The starting design is a 67-residue helical minibinder set against a CENP-V/GFA domain-containing protein from flowering plants (Mesangiospermae).

Target sequence, possibly one domain of the protein: MSSNPEPTLVTHNGGCHCKRVRWKVEAPTSLIAWKCNCSTCSMRGNTHFVVPINNFKLISGESNITTYTFGTHIAKHTFCNVCGITSFYTPRSNPDGIGVTLACLDPGTVTHVEIRSFDGINWEDSYSQSGISACSKLKS

Starting design: RGLDDMTDEEMKAFFLRMAEKELEREDPEDAEIAREAFRNAKSGYQAMFFFMMYAQYGMAYFLKYVR

In silico complex, binder last:
Amino acid sequence: MSSNPEPTLVTHNGGCHCKRVRWKVEAPTSLIAWKCNCSTCSMRGNTHFVVPINNFKLISGESNITTYTFGTHIAKHTFCNVCGITSFYTPRSNPDGIGVTLACLDPGTVTHVEIRSFDGINWEDSYSQSGISACSKLKS
Amino acid sequence: RGLDDMTDEEMKAFFLRMAEKELEREDPEDAEIAREAFRNAKSGYQAMFFFMMYAQYGMAYFLKYVR
Repeated sequence: MSSNPEPTLVTHNGGCHCKRVRWKVEAPTSLIAWKCNCSTCSMRGNTHFVVPINNFKLISGESNITTYTFGTHIAKHTFCNVCGITSFYTPRSNPDGIGVTLACLDPGTVTHVEIRSFDGINWEDSYSQSGISACSKLKS
Repeated sequence: RGLDDMTDEEMKAFFLRMAEKELEREDPEDAEIAREAFRNAKSGYQAMFFFMMYAQYGMAYFLKYVR
């Protein structure tokens, strides 16, 4: 990891199920995606990867995006107001980045996905694995 | 223990600890820049985002992002 060159980025297209919300993201063809164990993500079963905000472009459906805010803090949940799908996530506490729902990518541009989890009961006992992947392997 | 049970400071420490195994293998100056980014994160969720960026894109890209 430390001496690796910067990854080559490609354009991935995606959006919600009804296709009213459409976007493009610049990201590698090999993705690391995460299962978030926060209460909303756990209930929805969301698996997402991240991109910098400048690598995301909303193409259509801005008027179809509803934001649900909960708690008194910065937690936000966005979704298409017709089909209910959260195809991307913009947490207010991290304005520089976008979470992109893996399942909402159009087929054809991803060559590999590694899925990891933050619920990590065994995170620290996996020292024999490579660093970051040892930290949060998905258990199923 | 899930993310819902952590304060922002606990989350920031958690994600720095998770990154540290890889940071120990990096150039020392680069690693310290990355550690400062994690420590100075505005929230636990920003630290989580930094960790995901570092995991996905590697140190060279990450440093360009956080500088």

Every structure and binding outcome here is predicted, not measured.

Helix 3 forms the middle of the interface. Binder F49 and M53 lie around target V50, binder F51 and M52 meet target W34 and F118, and binder Y57 reaches target P7 and P28. To one side, helix 1 rests against target F118 and W123. To the other, helix 4 covers target P52, and binder K64 forms a salt bridge with target E6. Each candidate makes substitutions in the running best, which at first is this design.

## Candidate 1: F49I

Predicted binding after F49I is on par with that of the running best. On helix 3, the phenylalanine touches target V50, V51, N94, D96 and G97, whereas isoleucine keeps only V50. A smaller hydrophobic side chain apparently suffices here. The starting design stays in place.

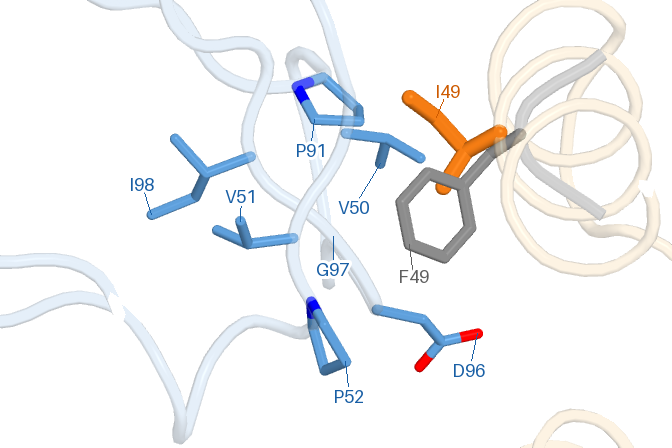
Binder F49I near target V50, D96 and G97, with the old side chain in gray, the new one in orange and target residues in blue. In every panel, a dashed line is a polar contact in that particular model; the discussion ignores those that don't recur across predictions.

## Candidate 2: F15D+G58L

The expectation is that F15D+G58L greatly weakens binding. Binder F15, on helix 1, lies against target F118, while loop residue G58 has no lasting contact. The variant cannot be placed reliably on the target and is dropped. A charge beside an aromatic ring could be responsible, as could the loss of a flexible glycine between helices.

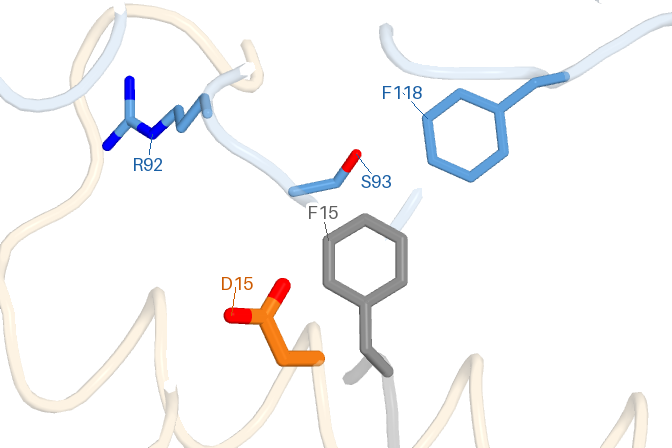
Binder F15D with target R92, S93 and F118.

## Candidate 3: Y61L

Modelled binding after Y61L is tentatively unchanged. On helix 4, leucine keeps the tyrosine's contact with target E6 but gives up target P52, and contacts along helix 3 adjust a little. The aromatic ring seems dispensable, but replacing it brings no advantage, so Y61 stays.

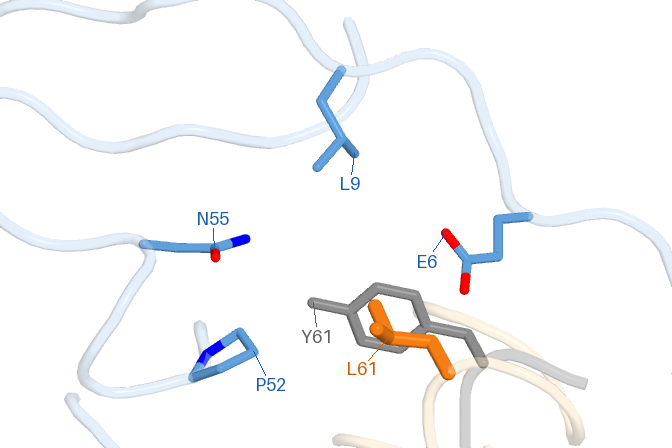
Binder Y61L among target E6, L9, P52 and N55.

## Candidate 4: D4Q+M52F

Placed in the running best, D4Q+M52F seems favorable to predicted binding. In the N-terminal loop, glutamine gives up the aspartate's contacts with target C38 and S39. On helix 3, phenylalanine keeps the methionine's contacts with target W34, V50 and F118 and loses H48. Binder Y57 also gains a hydrogen bond to the backbone of target E26.

A rigid ring plausibly suits the aromatic patch around position 52, though neither substitution is tested alone. Both are carried forward.

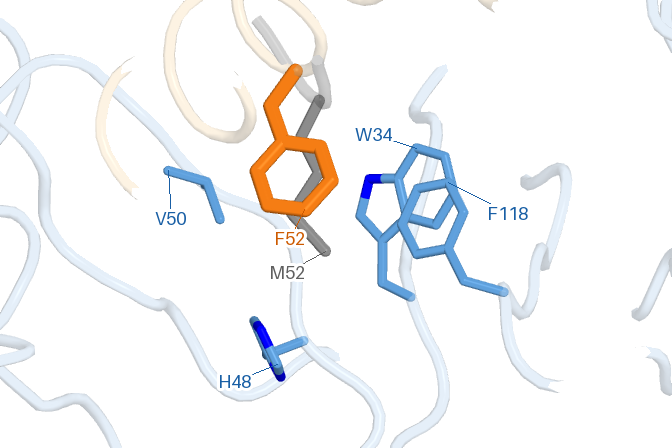
Binder M52F beside target W34, H48, V50 and F118.

## Candidate 5: Q46A+F52E+Y57E

Against the running best, the computed outcome for Q46A+F52E+Y57E is a large loss. All three sit on helix 3. Binder Q46 only grazes target D96, but F52 occupies the aromatic patch and Y57 lies among target L9, A27, P28 and P52. No dependable binding arrangement emerges, probably because glutamates are costly to bury against such nonpolar surfaces. The set is discarded.

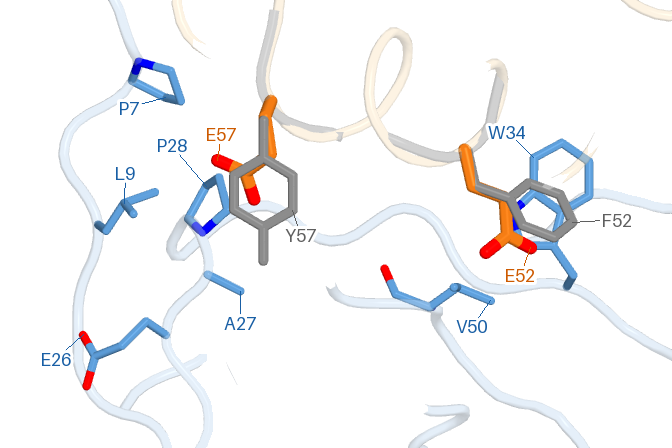
Binder Y57E and F52E, laid onto the earlier design's pose, with target L9, P28, W34 and V50.

## Candidate 6: Y57Q

Binding after Y57Q is predicted to be far worse than that of the running best. Besides its nonpolar contacts, the tyrosine hydrogen-bonds to target N55 and the backbone of target E26. With glutamine, the binder finds no convincing placement. Glutamine can form hydrogen bonds too, so what is missing is likely the ring's reach and broad surface. Y57 stays.

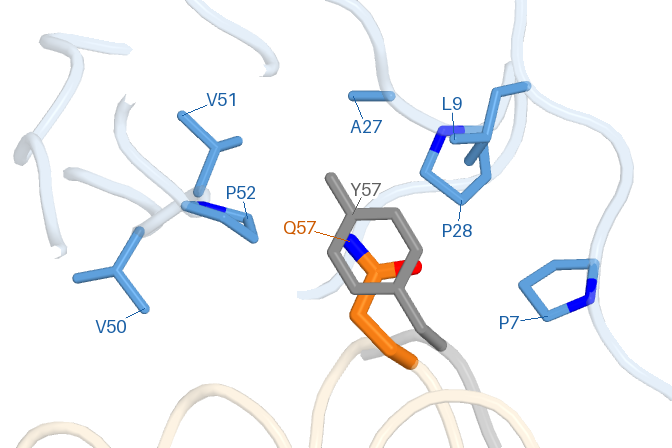
Binder Y57Q among target L9, A27, P28 and P52.

## Candidate 7: D27S

The prediction is that D27S leaves binding essentially unchanged. Neither aspartate nor serine makes a persistent target contact from this loop position, so exchanging one small polar residue for another presumably matters little. The substitution is not kept.

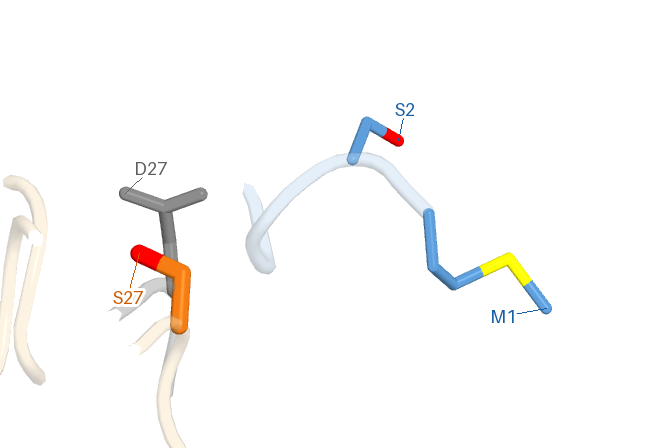
Binder D27S with target M1 and S2.

## Candidate 8: F49Y

Computed binding after F49Y is tentatively reduced. Tyrosine keeps target V50 and N94 but trades P52, D96 and G97 for P91. Despite some new contacts elsewhere, binder Y57 loses its hydrogen bond to target N55. Since isoleucine is tolerated at position 49, the trouble may be the hydroxyl's added length or polarity more than the contacts lost there. F49 stays.

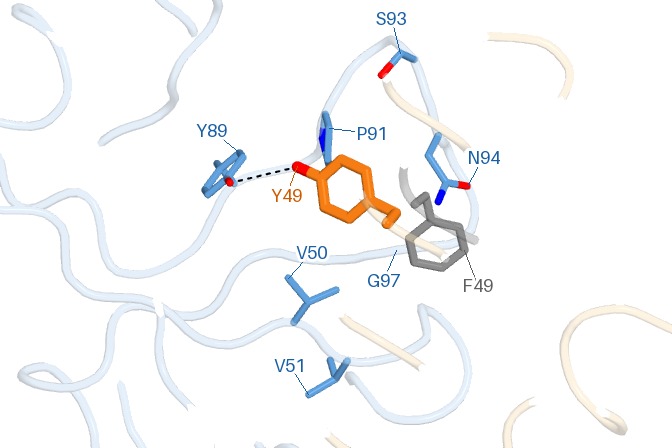
Binder F49Y near target V50, P91, N94 and G97.

## Candidate 9: K64R

In the running best, K64R appears to favor modelled binding. Arginine on helix 4 preserves the lysine's salt bridge with target E6 and also rests against that residue, perhaps because its broad guanidinium group offers more surface. Elsewhere, binder M18 picks up target L138 and binder F49 loses target N94. K64R is carried forward.

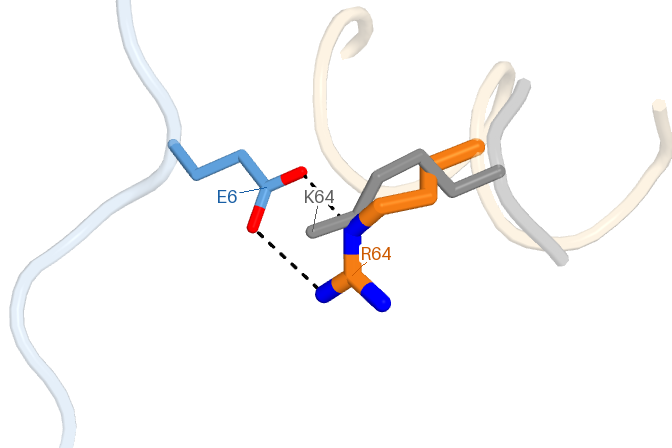
Binder K64R beside target E6.

## Candidate 10: Q46S+A60T

Relative to the running best, the predicted outcome for Q46S+A60T is a loss. Serine replaces a glancing contact with target D96 by a hydrogen bond to the backbone of target S93. On helix 4, alanine touches target P5 and E6, while threonine keeps only E6. The binder moves, and its F49 and Y61 lose target D96 and E6, respectively. The branched threonine may crowd a close fit, but either substitution could be responsible. Neither is kept.

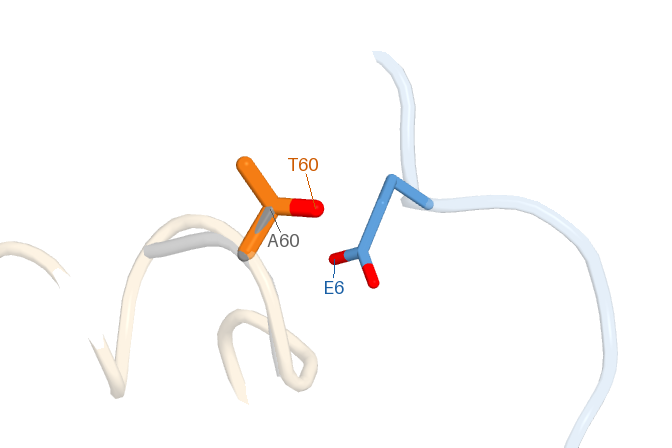
Binder A60T beside target E6, with the old binder laid onto the new pose.

## Candidate 11: R1Y+R64A+Y65H

Expected binding after R1Y+R64A+Y65H is much worse than that of the running best. At the binder's N-terminus, R1 touches target W123 and E124. On helix 4, R64 pairs with target E6, and Y65 brushes target P52 and D96. None of the replacements holds a contact, and the binder settles differently. Losing the salt bridge is a plausible contributor, though it is not isolated here. The set is dropped.

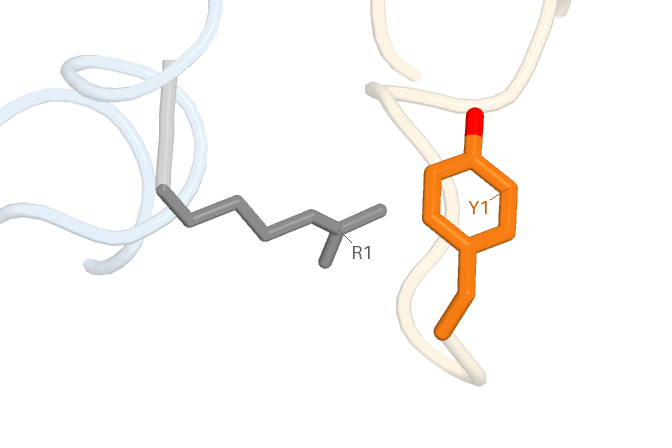
Binder R1Y, with the old binder laid onto the new pose and no target residue close enough to draw.

## Candidate 12: A55Q

The expectation is that A55Q strengthens binding. Alanine on helix 3 scarcely reaches target I32 and R116, whereas glutamine forms a hydrogen bond with R116. The longer side chain seems to span the gap, and its amide oxygen is a natural acceptor for arginine. Although binder M18 loses target L138, A55Q joins the running best.

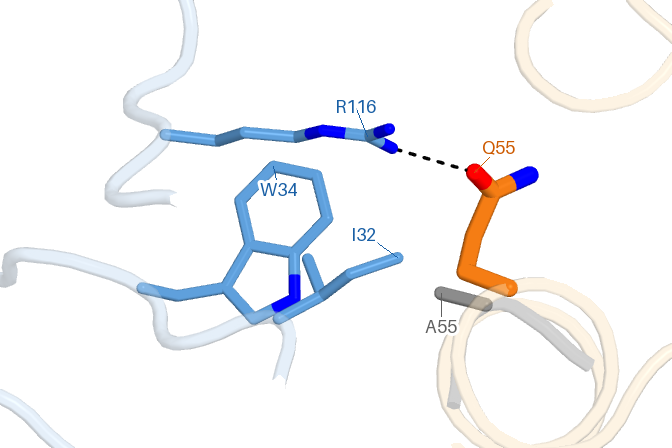
Binder A55Q with target I32, W34 and R116.

## Candidate 13: F49W+F52I

Modelled binding after F49W+F52I is, tentatively, much reduced. The two phenylalanines share target V50, with F49 extending toward target G97 and F52 toward target W34 and F118. The variant yields no trustworthy complex and is set aside. Tryptophan may be too bulky at 49, in line with the tyrosine result, and isoleucine may be too short to fill the space at 52.

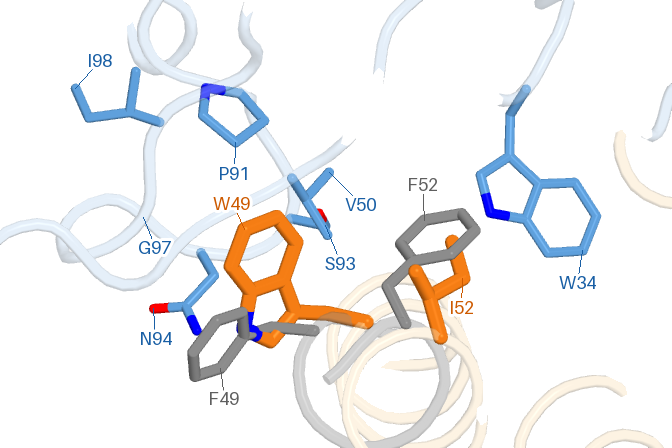
Binder F49W and F52I near target W34, V50, N94 and G97.

## Candidate 14: Y65G

Y65G, placed in the running best, seems strongly unfavorable to predicted binding. The tyrosine only skims target P52 and D96, and glycine has no stable contact, so direct contacts hardly explain the size of the effect. Glycine may destabilize helix 4 or remove support within the binder. The binder does reposition, with its F51, Y57 and Y61 losing target W34, N55 and E6, respectively. Y65 stays.

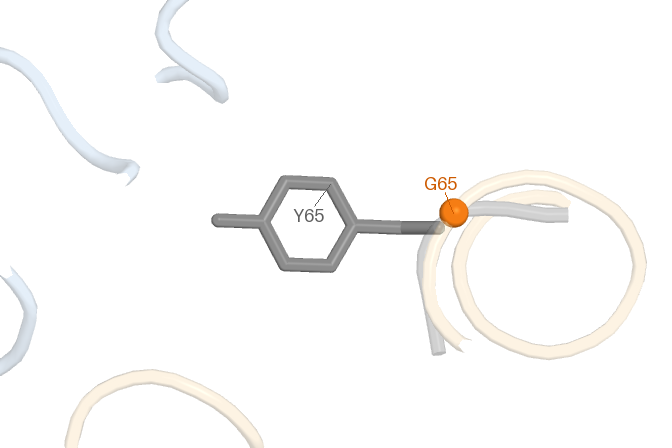
Binder Y65G, with the old binder laid onto the new pose and no target residue near enough to show.

## Candidate 15: Q4D+Y45E+F52H

Compared with the running best, Q4D+Y45E+F52H is a computed loss. Aspartate at 4 regains target C38. On helix 3, where Y45 just grazes target R92, glutamate adds a salt bridge to it, contact with target P91 and hydrogen bonds to target R92 and S93. Histidine at 52 keeps target V50 and hydrogen-bonds to target W34, but loses F118.

A polar ring in the hydrophobic patch may cost more than the new contacts return. The candidate is not kept.

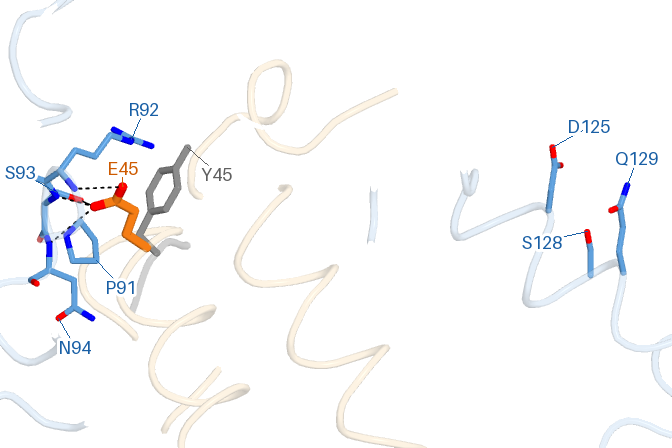
Binder Y45E beside target P91, R92, S93 and N94.

## Candidate 16: D30F

Predicted binding after D30F is worse than that of the running best. On helix 2, aspartate lightly touches target S2 and S3, while phenylalanine finds no regular partner. Binder R64 also loses its close packing against target E6. These small differences do not clearly explain the result. D30 stays.

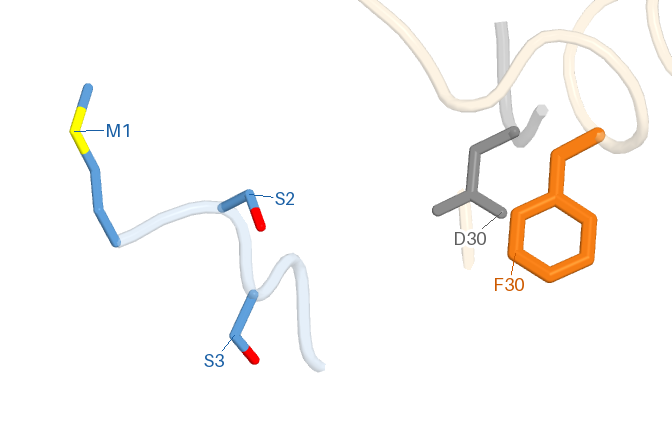
Binder D30F with target M1, S2 and S3.

## Candidate 17: F15H+E26N+Y57Q

The prediction is that F15H+E26N+Y57Q sharply weakens binding. Binder F15 is at the fringe of target F118, and binder E26 lies in a loop without a lasting contact, but Y57 is extensively engaged around target P28 and P52. The variant has no reliable placement and is dropped. Y57Q alone has this effect in candidate 6, so it is probably enough to account for the result.

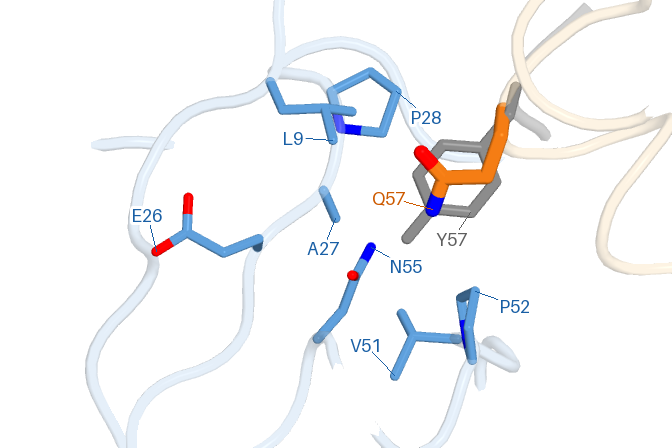
Binder Y57Q among target L9, E26, P28, P52 and N55.

## Candidate 18: F15M+Y45E+M48E

Computed binding after F15M+Y45E+M48E is tentatively improved. Methionine at 15 settles against target F118, which the phenylalanine only brushes. Glutamate at 45 goes beyond the tyrosine's faint contact, lying against target P91 and R92 and hydrogen-bonding to R92 and S93. Position 48, on helix 3, has no consistent contact before or after. The binder shifts, bringing its F14 and R17 against target S126.

Y45E makes similar contacts in candidate 15, which suggests that the loss there comes from its companions. No single substitution can be credited here, and all three are carried forward.

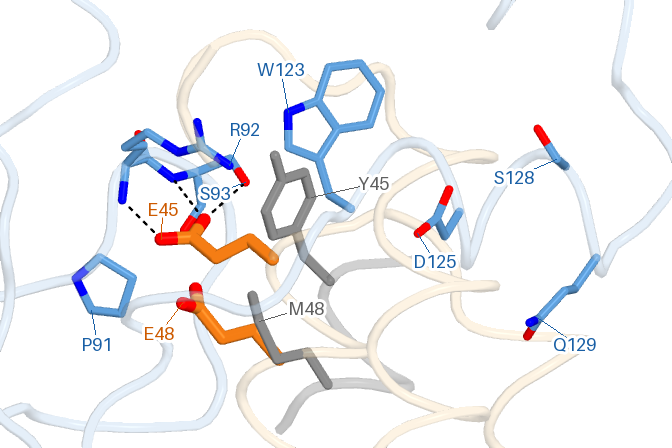
Binder Y45E and M48E with target P91, R92, S93 and W123.

## The final design

Candidate 18 is the overall best and is predicted to bind far better than the starting design, with a confidently modelled interface. It carries D4Q+F15M+Y45E+M48E+M52F+A55Q+K64R.

Final sequence: RGLQDMTDEEMKAFMLRMAEKELEREDPEDAEIAREAFRNAKSGEQAEFFFFMYQQYGMAYFLRYVR

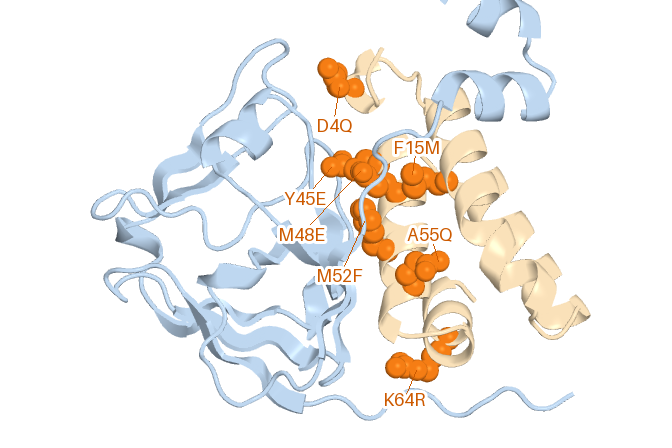
The whole final complex, with the target in pale blue, the binder in pale orange and side chains that differ from the start as orange spheres.

## What this target wants from a binder

The predictions favor a hydrophobic center on helix 3. The clearest case is tyrosine at binder position 57, which lies among target L9, A27, P28, V51 and P52 while hydrogen-bonding to target E26 and N55. Position 52 appears to suit phenylalanine against target W34, V50 and F118, alongside binder F51. Position 49 accepts phenylalanine or isoleucine against target V50. Binder F14, M15 and M18 extend the nonpolar cover over target F118, and the N-terminal loop meets target W123.

Around that center, the predictions favor long polar side chains with a partner in reach: glutamine at 55 for target R116, and arginine at 64 for target E6. Glutamate at 45 fits the target loop from P91 to S93, though it is only tested in combination.

The computed results argue against glutamine at 57, tyrosine at 49, phenylalanine at 30 and glycine at 65, even though the last two positions have little direct contact with the target. With less certainty, because the evidence comes from combined substitutions, they also discourage polar or charged residues at 15 and 52, tryptophan at 49, isoleucine at 52, threonine at 60 and removal of the positive charge at 64. New hydrogen bonds at the rim are not expected to make up for a disturbed hydrophobic center.